How does a small protein hold on to a surface that is largely oily but rimmed with charges and exposed backbone? Nonpolar side chains must fit, while any polar group taken from water needs a new partner. This is the problem posed by our target, an ester cyclase from Streptomyces.

Target sequence: MRRWARLLPEIEQTMAAFGGVTITVDLGPIIDGDSIAARWTMRATYNGGIPHATAPVGTKISFSGHDILRVADGRFVEYWTCTDILDGLAQLGAVSGPNGPARH

The starting minibinder, 86 residues long: SLRIKFYGDSPQVVINILVVLKILIPEFTQFEEVIKAILDLLKSEEDKSVELKINGYKLEISVYQDPDSPDEDSRIIEIELTKLNN

Backbone model:
């Protein structure tokens, strides 16, 4: 069985399209009892290879998100994330964002 | 130690792992090293794990088949952080 072998080209292609990955926590961690919340921003440099992207290689992108984590007994028992990946793709001109592709 | 399971093996799951590590370890900057470790594990045909040292923590990354979905060939990426004392 080779299902993961069929998935590897997609994940490798996607991860190779971005270099210089960094993450900052913009707010938090906010801790209330067993819950941890944070707002973060991811930044990267585009290396090419995203379908439909019109941005040149070397374009810097950033996108943000929020995580909420709950911990019990040394384990994460709940995990919620909201990631604005479409904002990142819109900066590359690969999809429509709030202001549409090619107009940012 | 703290254990976290992530279900799947997509680029979004990799982002989720990096974000969680950064939230838990504010000084974490080894992003590319962790990305490479995850991708190398995903290439393996066997269930495997690897250990990394990050800022006074031991990070163990394991990739294995989801036992609750044996027919779907679904993967779990599990992270275990252990604070290094001494």
């Amino acid at each position: 069985m080779r299902r993961w072998a069929r998935l590897l080209p997609e994940i490798e292609q996607t991860m190779a399209a971005f270099g210089g990955v960094t993450i900052t926590v913009d707010l938090g961690p906010i801790i209330d009892g067993d819950s941890i919340a944070a707002r973060w921003t991811m930044r990267a440099t585009y290396n090419g290879g995203i379908p439909h992207a019109t941005a040149p290689v070397g374009t810097k992108i950033s996108f943000s998100g929020h995580d909420i984590l709950r911990v019990a007994d040394g384990r994460f028992v709940e995990y919620w994330t909201c990631t604005d990946i479409l904002d990142g793709l819109a900066q590359l001109g690969a999809v429509s964002g709030p202001n549409g592709p090619a107009r940012h | 130690s703290l254990r976290i399971k992530f279900y799947g093996d997509s680029p979004q799951v990799v982002i989720n792992i990096l974000v969680v590590l950064k939230i838990l370890i504010p000084e974490f900057t080894q992003f590319e090293e962790v990305i490479k470790a995850i991708l190398d594990l995903l290439k393996s045909e066997e269930d495997k794990s690897v250990e990394l040292k990050i800022n006074g923590y031991k990070l163990e990354i394991s990739v294995y088949q989801d036992p609750d979905s044996p027919d779907e060939d679904s993967r779990i990426i599990e992270i275990e952080l252990t604070k290094l004392n001494n």

All structures and binding effects here come from a prediction model, so they are presumably sensible guesses, but none is a measurement. Each mutant is built on the incumbent, the leading design at that moment, and compared with it. Mutations are always in the binder.

Problem: Ile15, in the binder's first helix, rests against target Met42 and Phe63. What does methionine do in its place?

Solution: The change is predicted to be neutral, and the incumbent stays. Methionine keeps both partners and reaches target Thr83, but binder Gln12 loses its hydrogen bond to that threonine, perhaps an even trade.

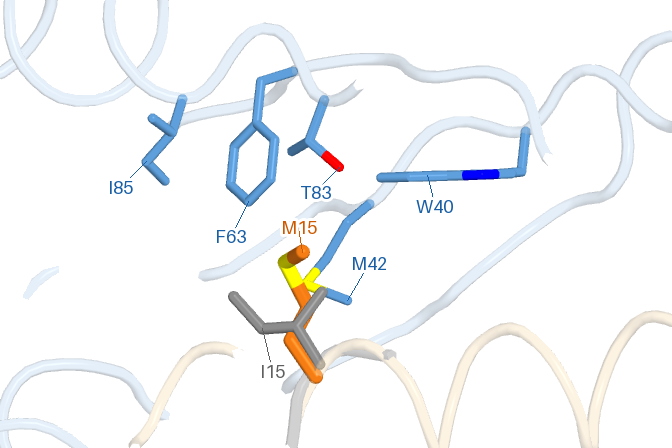
Methionine at 15 near target Met42, Phe63 and Thr83, with the old side chain gray, the new one orange and target residues blue. Only one of the repeated predictions is pictured each time, with dashes for its possible hydrogen bonds; only those that persist from model to model count as bonds in the text.

Problem: Lys22, on the same helix, lies against target Ile23. What about leucine in its place?

Solution: Computed binding goes down sharply, and lysine stays. Leucine adds target Thr24 and Val25, yet the backbone hydrogen bonds from binder Arg3 to target Gly74 and Phe76 disappear. The new local packing may pull the binder out of register elsewhere.

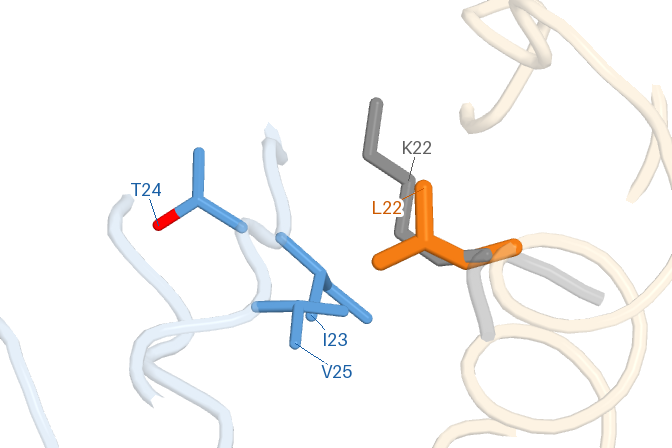
Leucine at 22 with target Ile23, Thr24 and Val25.

Problem: Val19, also in the first helix, touches target Trp40. How does leucine fare there?

Solution: It scores below the incumbent and is dropped. Leucine also meets target Ile23 and Met42, while binder Ile15 loses target Phe63. The extra bulk probably props the helix away from its seat.

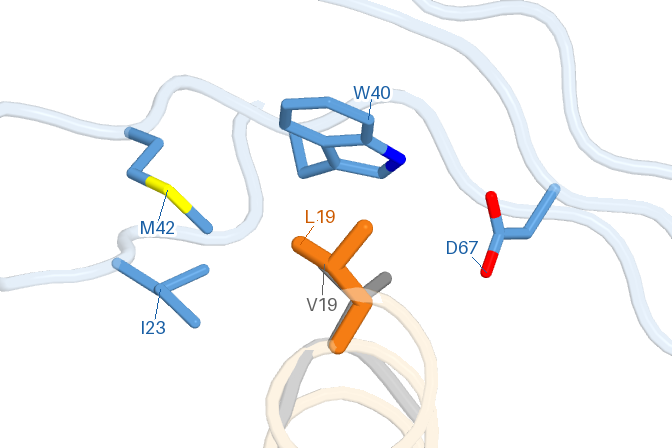
Leucine at 19 among target Ile23, Trp40 and Met42.

Problem: Consider glutamate in place of Pro11, aspartate in place of Glu32 and tyrosine in place of Asp73. The proline contacts target Ile11 and Thr14, Glu32 hydrogen-bonds to the backbone of target Gly20 and Val21, and Asp73 makes a salt bridge and hydrogen bond with target Arg3. What follows?

Solution: A predicted loss, so none is kept. Asp32 preserves its bonds, Tyr73 only grazes target Trp4, and Glu11 moves against target Met15. A charge beside that oily residue could be costly, but the three effects cannot be separated.

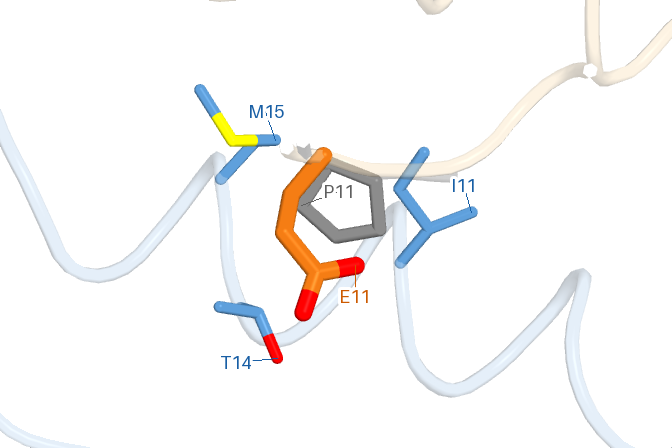
Glutamate at 11 with target Ile11, Thr14 and Met15.

Problem: Tyrosine in place of Asp73 now comes with valine in place of Phe6 and glutamate in place of Asp9. Phe6 leans on target Tyr79, and Asp9 skims target Leu7 and Ile11. How does this combination do?

Solution: The calculation is indifferent, and the incumbent remains. Val6 has no lasting partner, Glu9 stays peripheral, and Tyr73 settles on target Trp4. Either the lost contacts matter little or the new aromatic contact compensates.

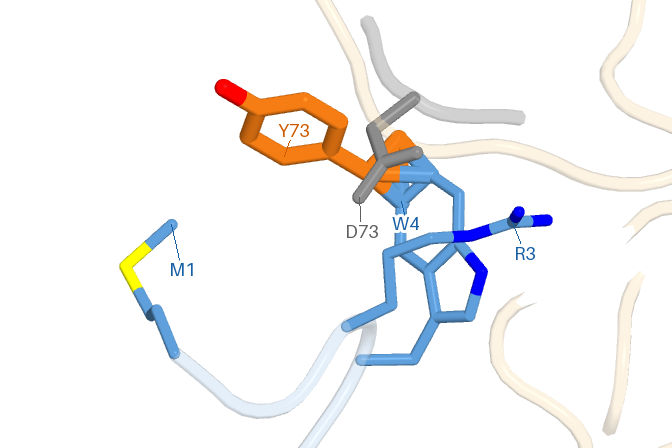
Tyrosine at 73 near target Arg3 and Trp4.

Problem: What if tryptophan goes in place of Asp9, the loop residue skimming target Leu7 and Ile11?

Solution: Computed binding holds level, so aspartate stays. The new ring meets target Trp4, but a contact at the rim may bury too little surface to matter.

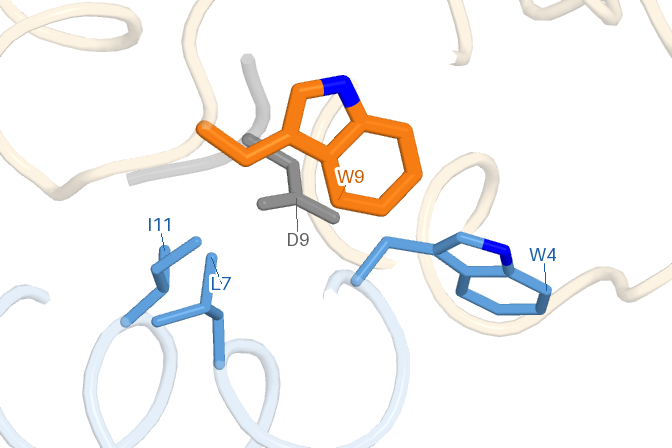
Tryptophan at 9 with target Trp4, Leu7 and Ile11.

Problem: Next come alanine in place of that same Asp9, aspartate in place of Ser44 and glutamate in place of Pro67. The latter two loop residues have no consistent target partner. What is the effect?

Solution: The mutant scores alongside the incumbent and is set aside. Ala9 brushes target Ile11, Asp44 brushes target Arg2 and Trp4, and Glu67 remains free. These positions presumably face mostly water.

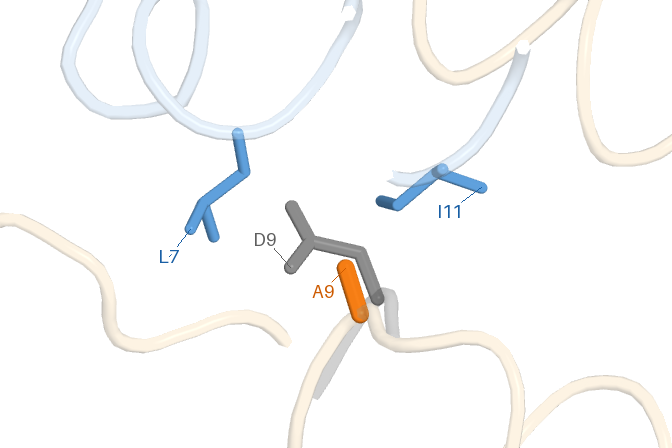
Alanine at 9 near target Leu7 and Ile11.

Problem: The first helix takes valine in place of Ile15, aspartate in place of Asn16 and alanine in place of Val19. The originals touch target Met42 and Phe63, Tyr79, and Trp40, respectively. What happens?

Solution: The set is disfavored by the calculation and discarded. Val15 and Ala19 both contact target Trp40, and Asp16 exchanges target Tyr79 for a hydrogen bond to Thr83. Smaller side chains may underfill the pocket, or the charge may be unwelcome; this mutant cannot tell us which.

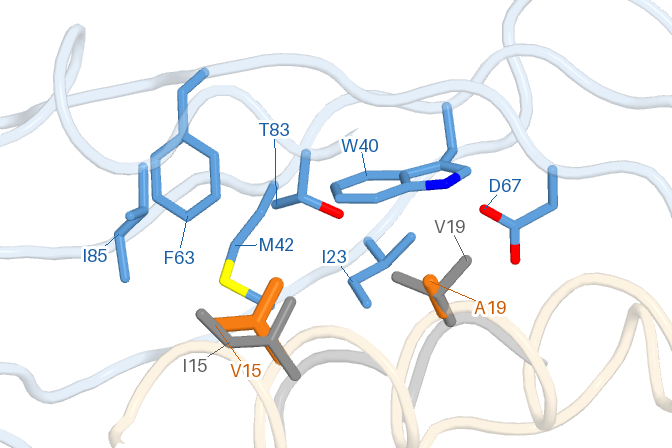
Valine at 15 and alanine at 19 near target Trp40, Met42 and Phe63.

Problem: Ile4, on the binder's first strand, sits against target Phe76. What does tyrosine bring in its place?

Solution: No predicted gain or loss, so isoleucine stays. Tyrosine spans target Phe76 and Tyr79, suggesting room for a ring without a need for one.

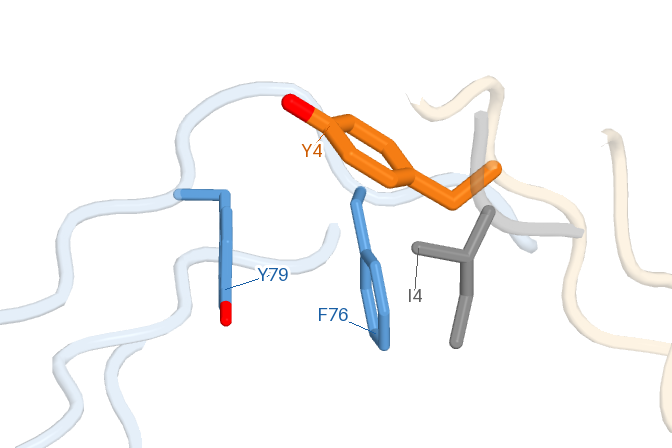
Tyrosine at 4 with target Phe76 and Tyr79.

Problem: Asp73 pairs with target Arg3. What comes of glutamine in its place, with no other mutation?

Solution: It is predicted to be neutral and is not retained. Glutamine gives up the salt bridge and hydrogen-bonds to target Arg6. Exposed ion pairs compete with water, which may make this one easy to replace.

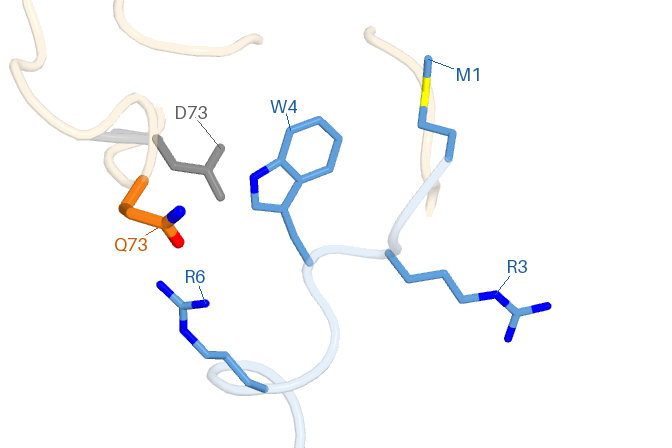
Glutamine at 73 near target Arg3 and Arg6.

Problem: Ser10, in a loop, makes only glancing contact with target Ile11. How about lysine in its place?

Solution: Computed binding is essentially unchanged, as is the incumbent. Lysine makes the same faint contact, its charge probably remaining in water.

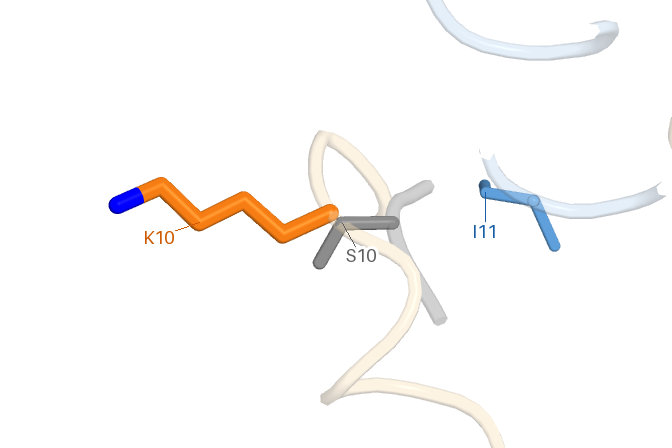
Lysine at 10 beside target Ile11.

Problem: Take isoleucine in place of Val14, tyrosine in place of Phe31 and arginine in place of Lys43. Val14 touches target Met15, Phe31 covers target Val21, Thr22 and Ile23, and Lys43 contacts target Leu8 and pairs with Glu12. What results?

Solution: The mutant ties in the calculation and goes no further. The main partners persist, and Tyr31 hydrogen-bonds to the backbone of target Ile23. Binder Glu32 loses its bonds to the target backbone, possibly offsetting that addition.

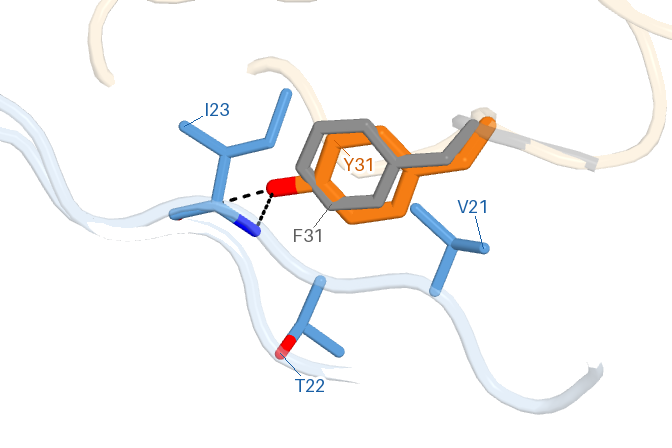
Tyrosine at 31 with target Val21, Thr22 and Ile23.

Problem: Now try proline in place of Leu2, serine in place of Arg3 and asparagine in place of Gln65. Leu2 lies along target Gly74, Arg75 and Phe76. Binder Arg3 makes backbone hydrogen bonds to target Gly74 and Phe76, with its charge near target Arg75, while Gln65 has no regular partner. Which way does it go?

Solution: Computed binding goes up, and this mutant becomes the incumbent. Pro2 keeps target Phe76, Ser3 only skims it, and Asn65 hydrogen-bonds to target Arg2. Relief of the repulsion between arginines might outweigh the lost backbone bonds, although no mutation is isolated here.

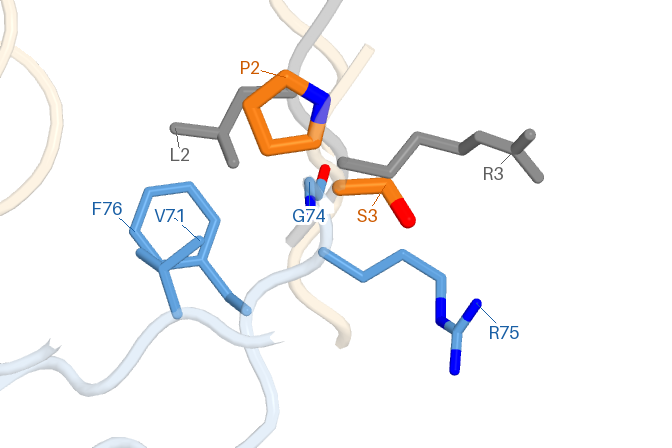
Proline at 2 and serine at 3 near target Gly74, Arg75 and Phe76.

Problem: Leucine returns in place of Pro2, with lysine in place of Leu39 and glutamine in place of Val50. Pro2 touches target Phe76, Leu39 touches target Met15, and Val50 is clear of the interface. How do these compare?

Solution: Together they are predicted to be deleterious, and all are dropped. Leu2 regains target Gly74 and Gln50 stays clear, while Lys39 leaves Met15 and hardly reaches target Glu12. Losing nonpolar cover from the second helix is one plausible cause among several.

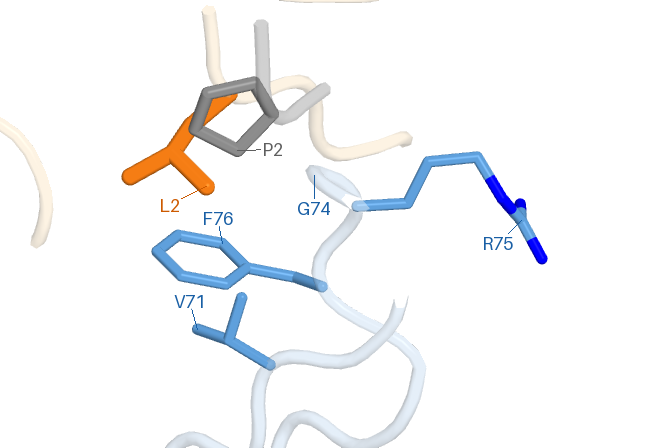
Leucine at 2 near target Gly74 and Phe76.

Problem: What of methionine in place of Phe31, valine in place of Leu39 and aspartate in place of Arg75? The originals contact target Val21 through Ile23, Met15, and Trp4, respectively.

Solution: The calculation finds little difference, and the incumbent stands. Met31 keeps target Val21 and Ile23, and Val39 shifts to target Glu12. Asp75 forms a salt bridge with target Arg2 and hydrogen bonds to the backbone of Arg3 and Trp4. These polar additions may merely balance thinner packing.

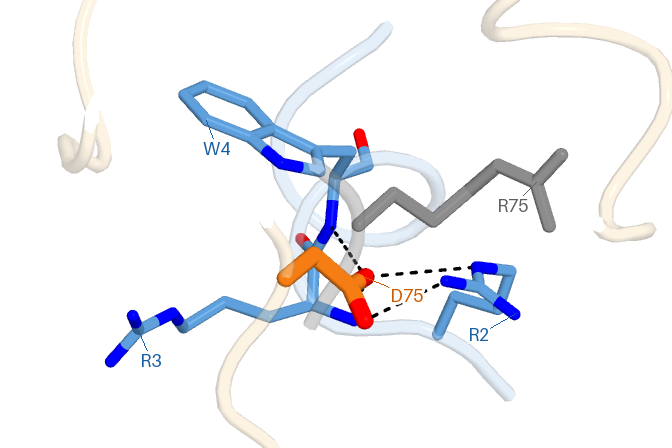
Aspartate at 75 with target Arg2, Arg3 and Trp4.

Problem: Suppose phenylalanine goes in place of Pro11, aspartate in place of Gln12 and alanine in place of Glu32. Pro11 touches target Glu10, Ile11 and Thr14, Gln12 hydrogen-bonds to target Thr83, and Glu32 bonds to the backbone of target Gly20. What then?

Solution: The mutant scores about level and is not adopted. The binder shifts as Phe11 enters a pocket including target Met15, Phe18, Met42 and Phe63. Asp12 pairs with target Arg2, and Ala32 lets go. Contacts lost elsewhere, including target Tyr79 with binder Val20, may cancel the added burial.

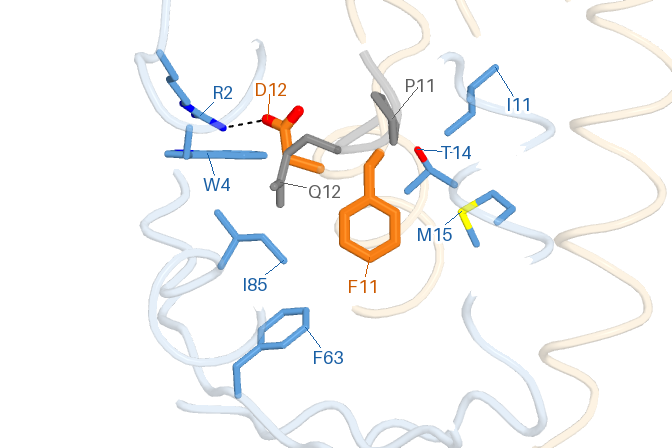
Phenylalanine at 11 and aspartate at 12 near target Arg2, Met15 and Phe63.

Problem: Val14, in the first helix, rests on target Met15. What does lysine do in its place?

Solution: The predicted loss is large, and valine stays. Lysine still touches Met15, but binder Pro11 loses target Ile11. The likely cost is forcing a charge into nonpolar surroundings, consistent with isoleucine being tolerated here in an earlier combination.

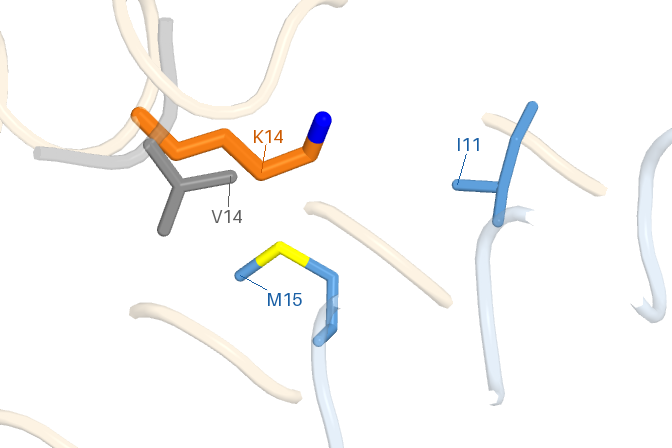
Lysine at 14 with target Ile11 and Met15.

Problem: Binder Arg75, on the fourth strand, lies against target Trp4. How does glutamine serve in its place?

Solution: Computed binding hardly moves, so arginine remains. Glutamine keeps Trp4, adds target Arg2 and hydrogen-bonds to the backbone of target Arg3 and Trp4, while binder Asp73 loses its bond to that backbone. This edge seems to accept several polar arrangements.

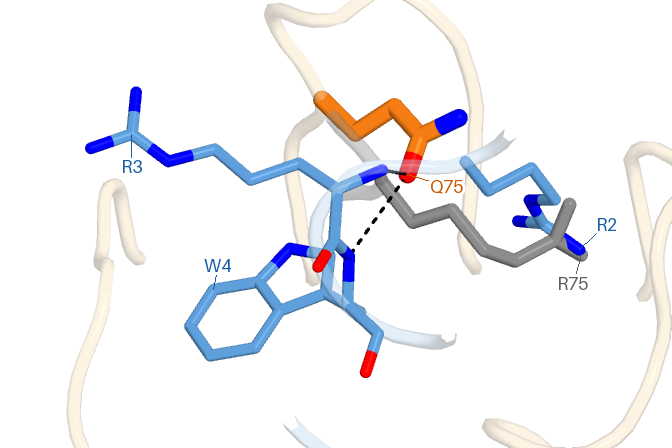
Glutamine at 75 with target Arg2, Arg3 and Trp4.

Problem: Ile15 still contacts target Met42 and Phe63. What does methionine do in its place in the present incumbent?

Solution: This time it is favored by the calculation and kept. It touches target Met15, Phe18 and Met42, while binder Val13 gains target Ile11. Binder Pro11 loses some packing, and Gln12 again loses its hydrogen bond. The flexible side chain may fit differently given the intervening mutations, though the contacts do not show why.

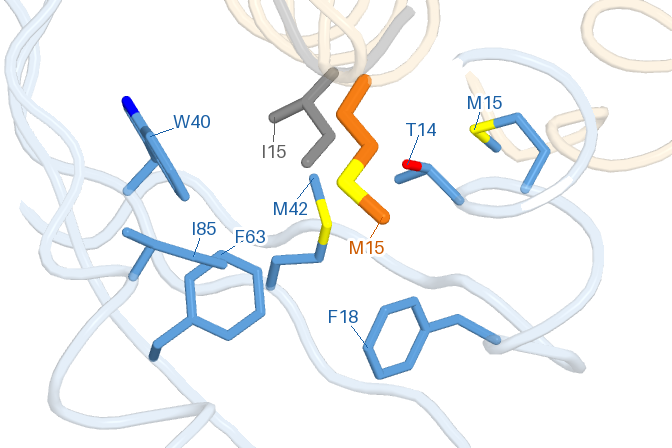
Methionine at 15 among target Met15, Phe18 and Met42.

That mutant is the best design overall, carrying Pro2, Ser3, Met15 and Asn65, and it scores above the start with a confidently predicted interface.

Final sequence: SPSIKFYGDSPQVVMNILVVLKILIPEFTQFEEVIKAILDLLKSEEDKSVELKINGYKLEISVYNDPDSPDEDSRIIEIELTKLNN

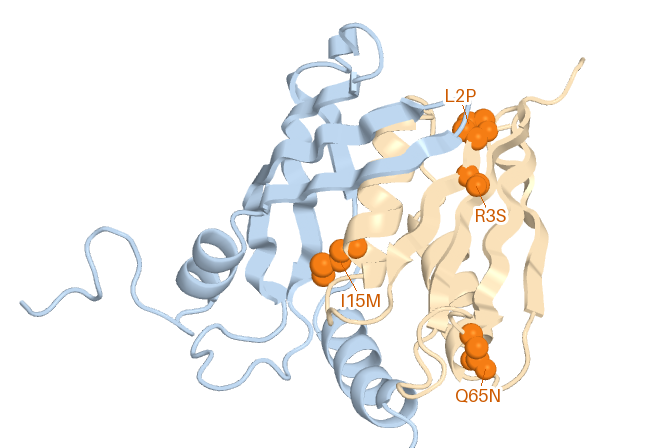
The final complex, with the target pale blue, the binder pale orange and side chains that differ from the start as orange spheres.

What, then, does this target want? The predictions favor a well-fitted nonpolar face on the first helix: valine or a similar residue at 14 against target Met15, methionine at 15 reaching target Phe18 and Met42, and valine at 19 against target Trp40. Lysine at 14, leucine at 19 and leucine at 22 are the clearest things to avoid, even though both leucines add contacts.

On the second helix, the favored designs keep Phe31 over target Val21 and Ile23, and Ile35 and Leu39 against target Met15. Charges at 11 and 39 are suspect, though seen only in combinations. The first strand lies along target Phe76, where Pro2 and uncharged Ser3 are favored as a set with Asn65. Positions 9, 10, 73 and 75 accept varied side chains, and extra contacts there bring no predicted gain.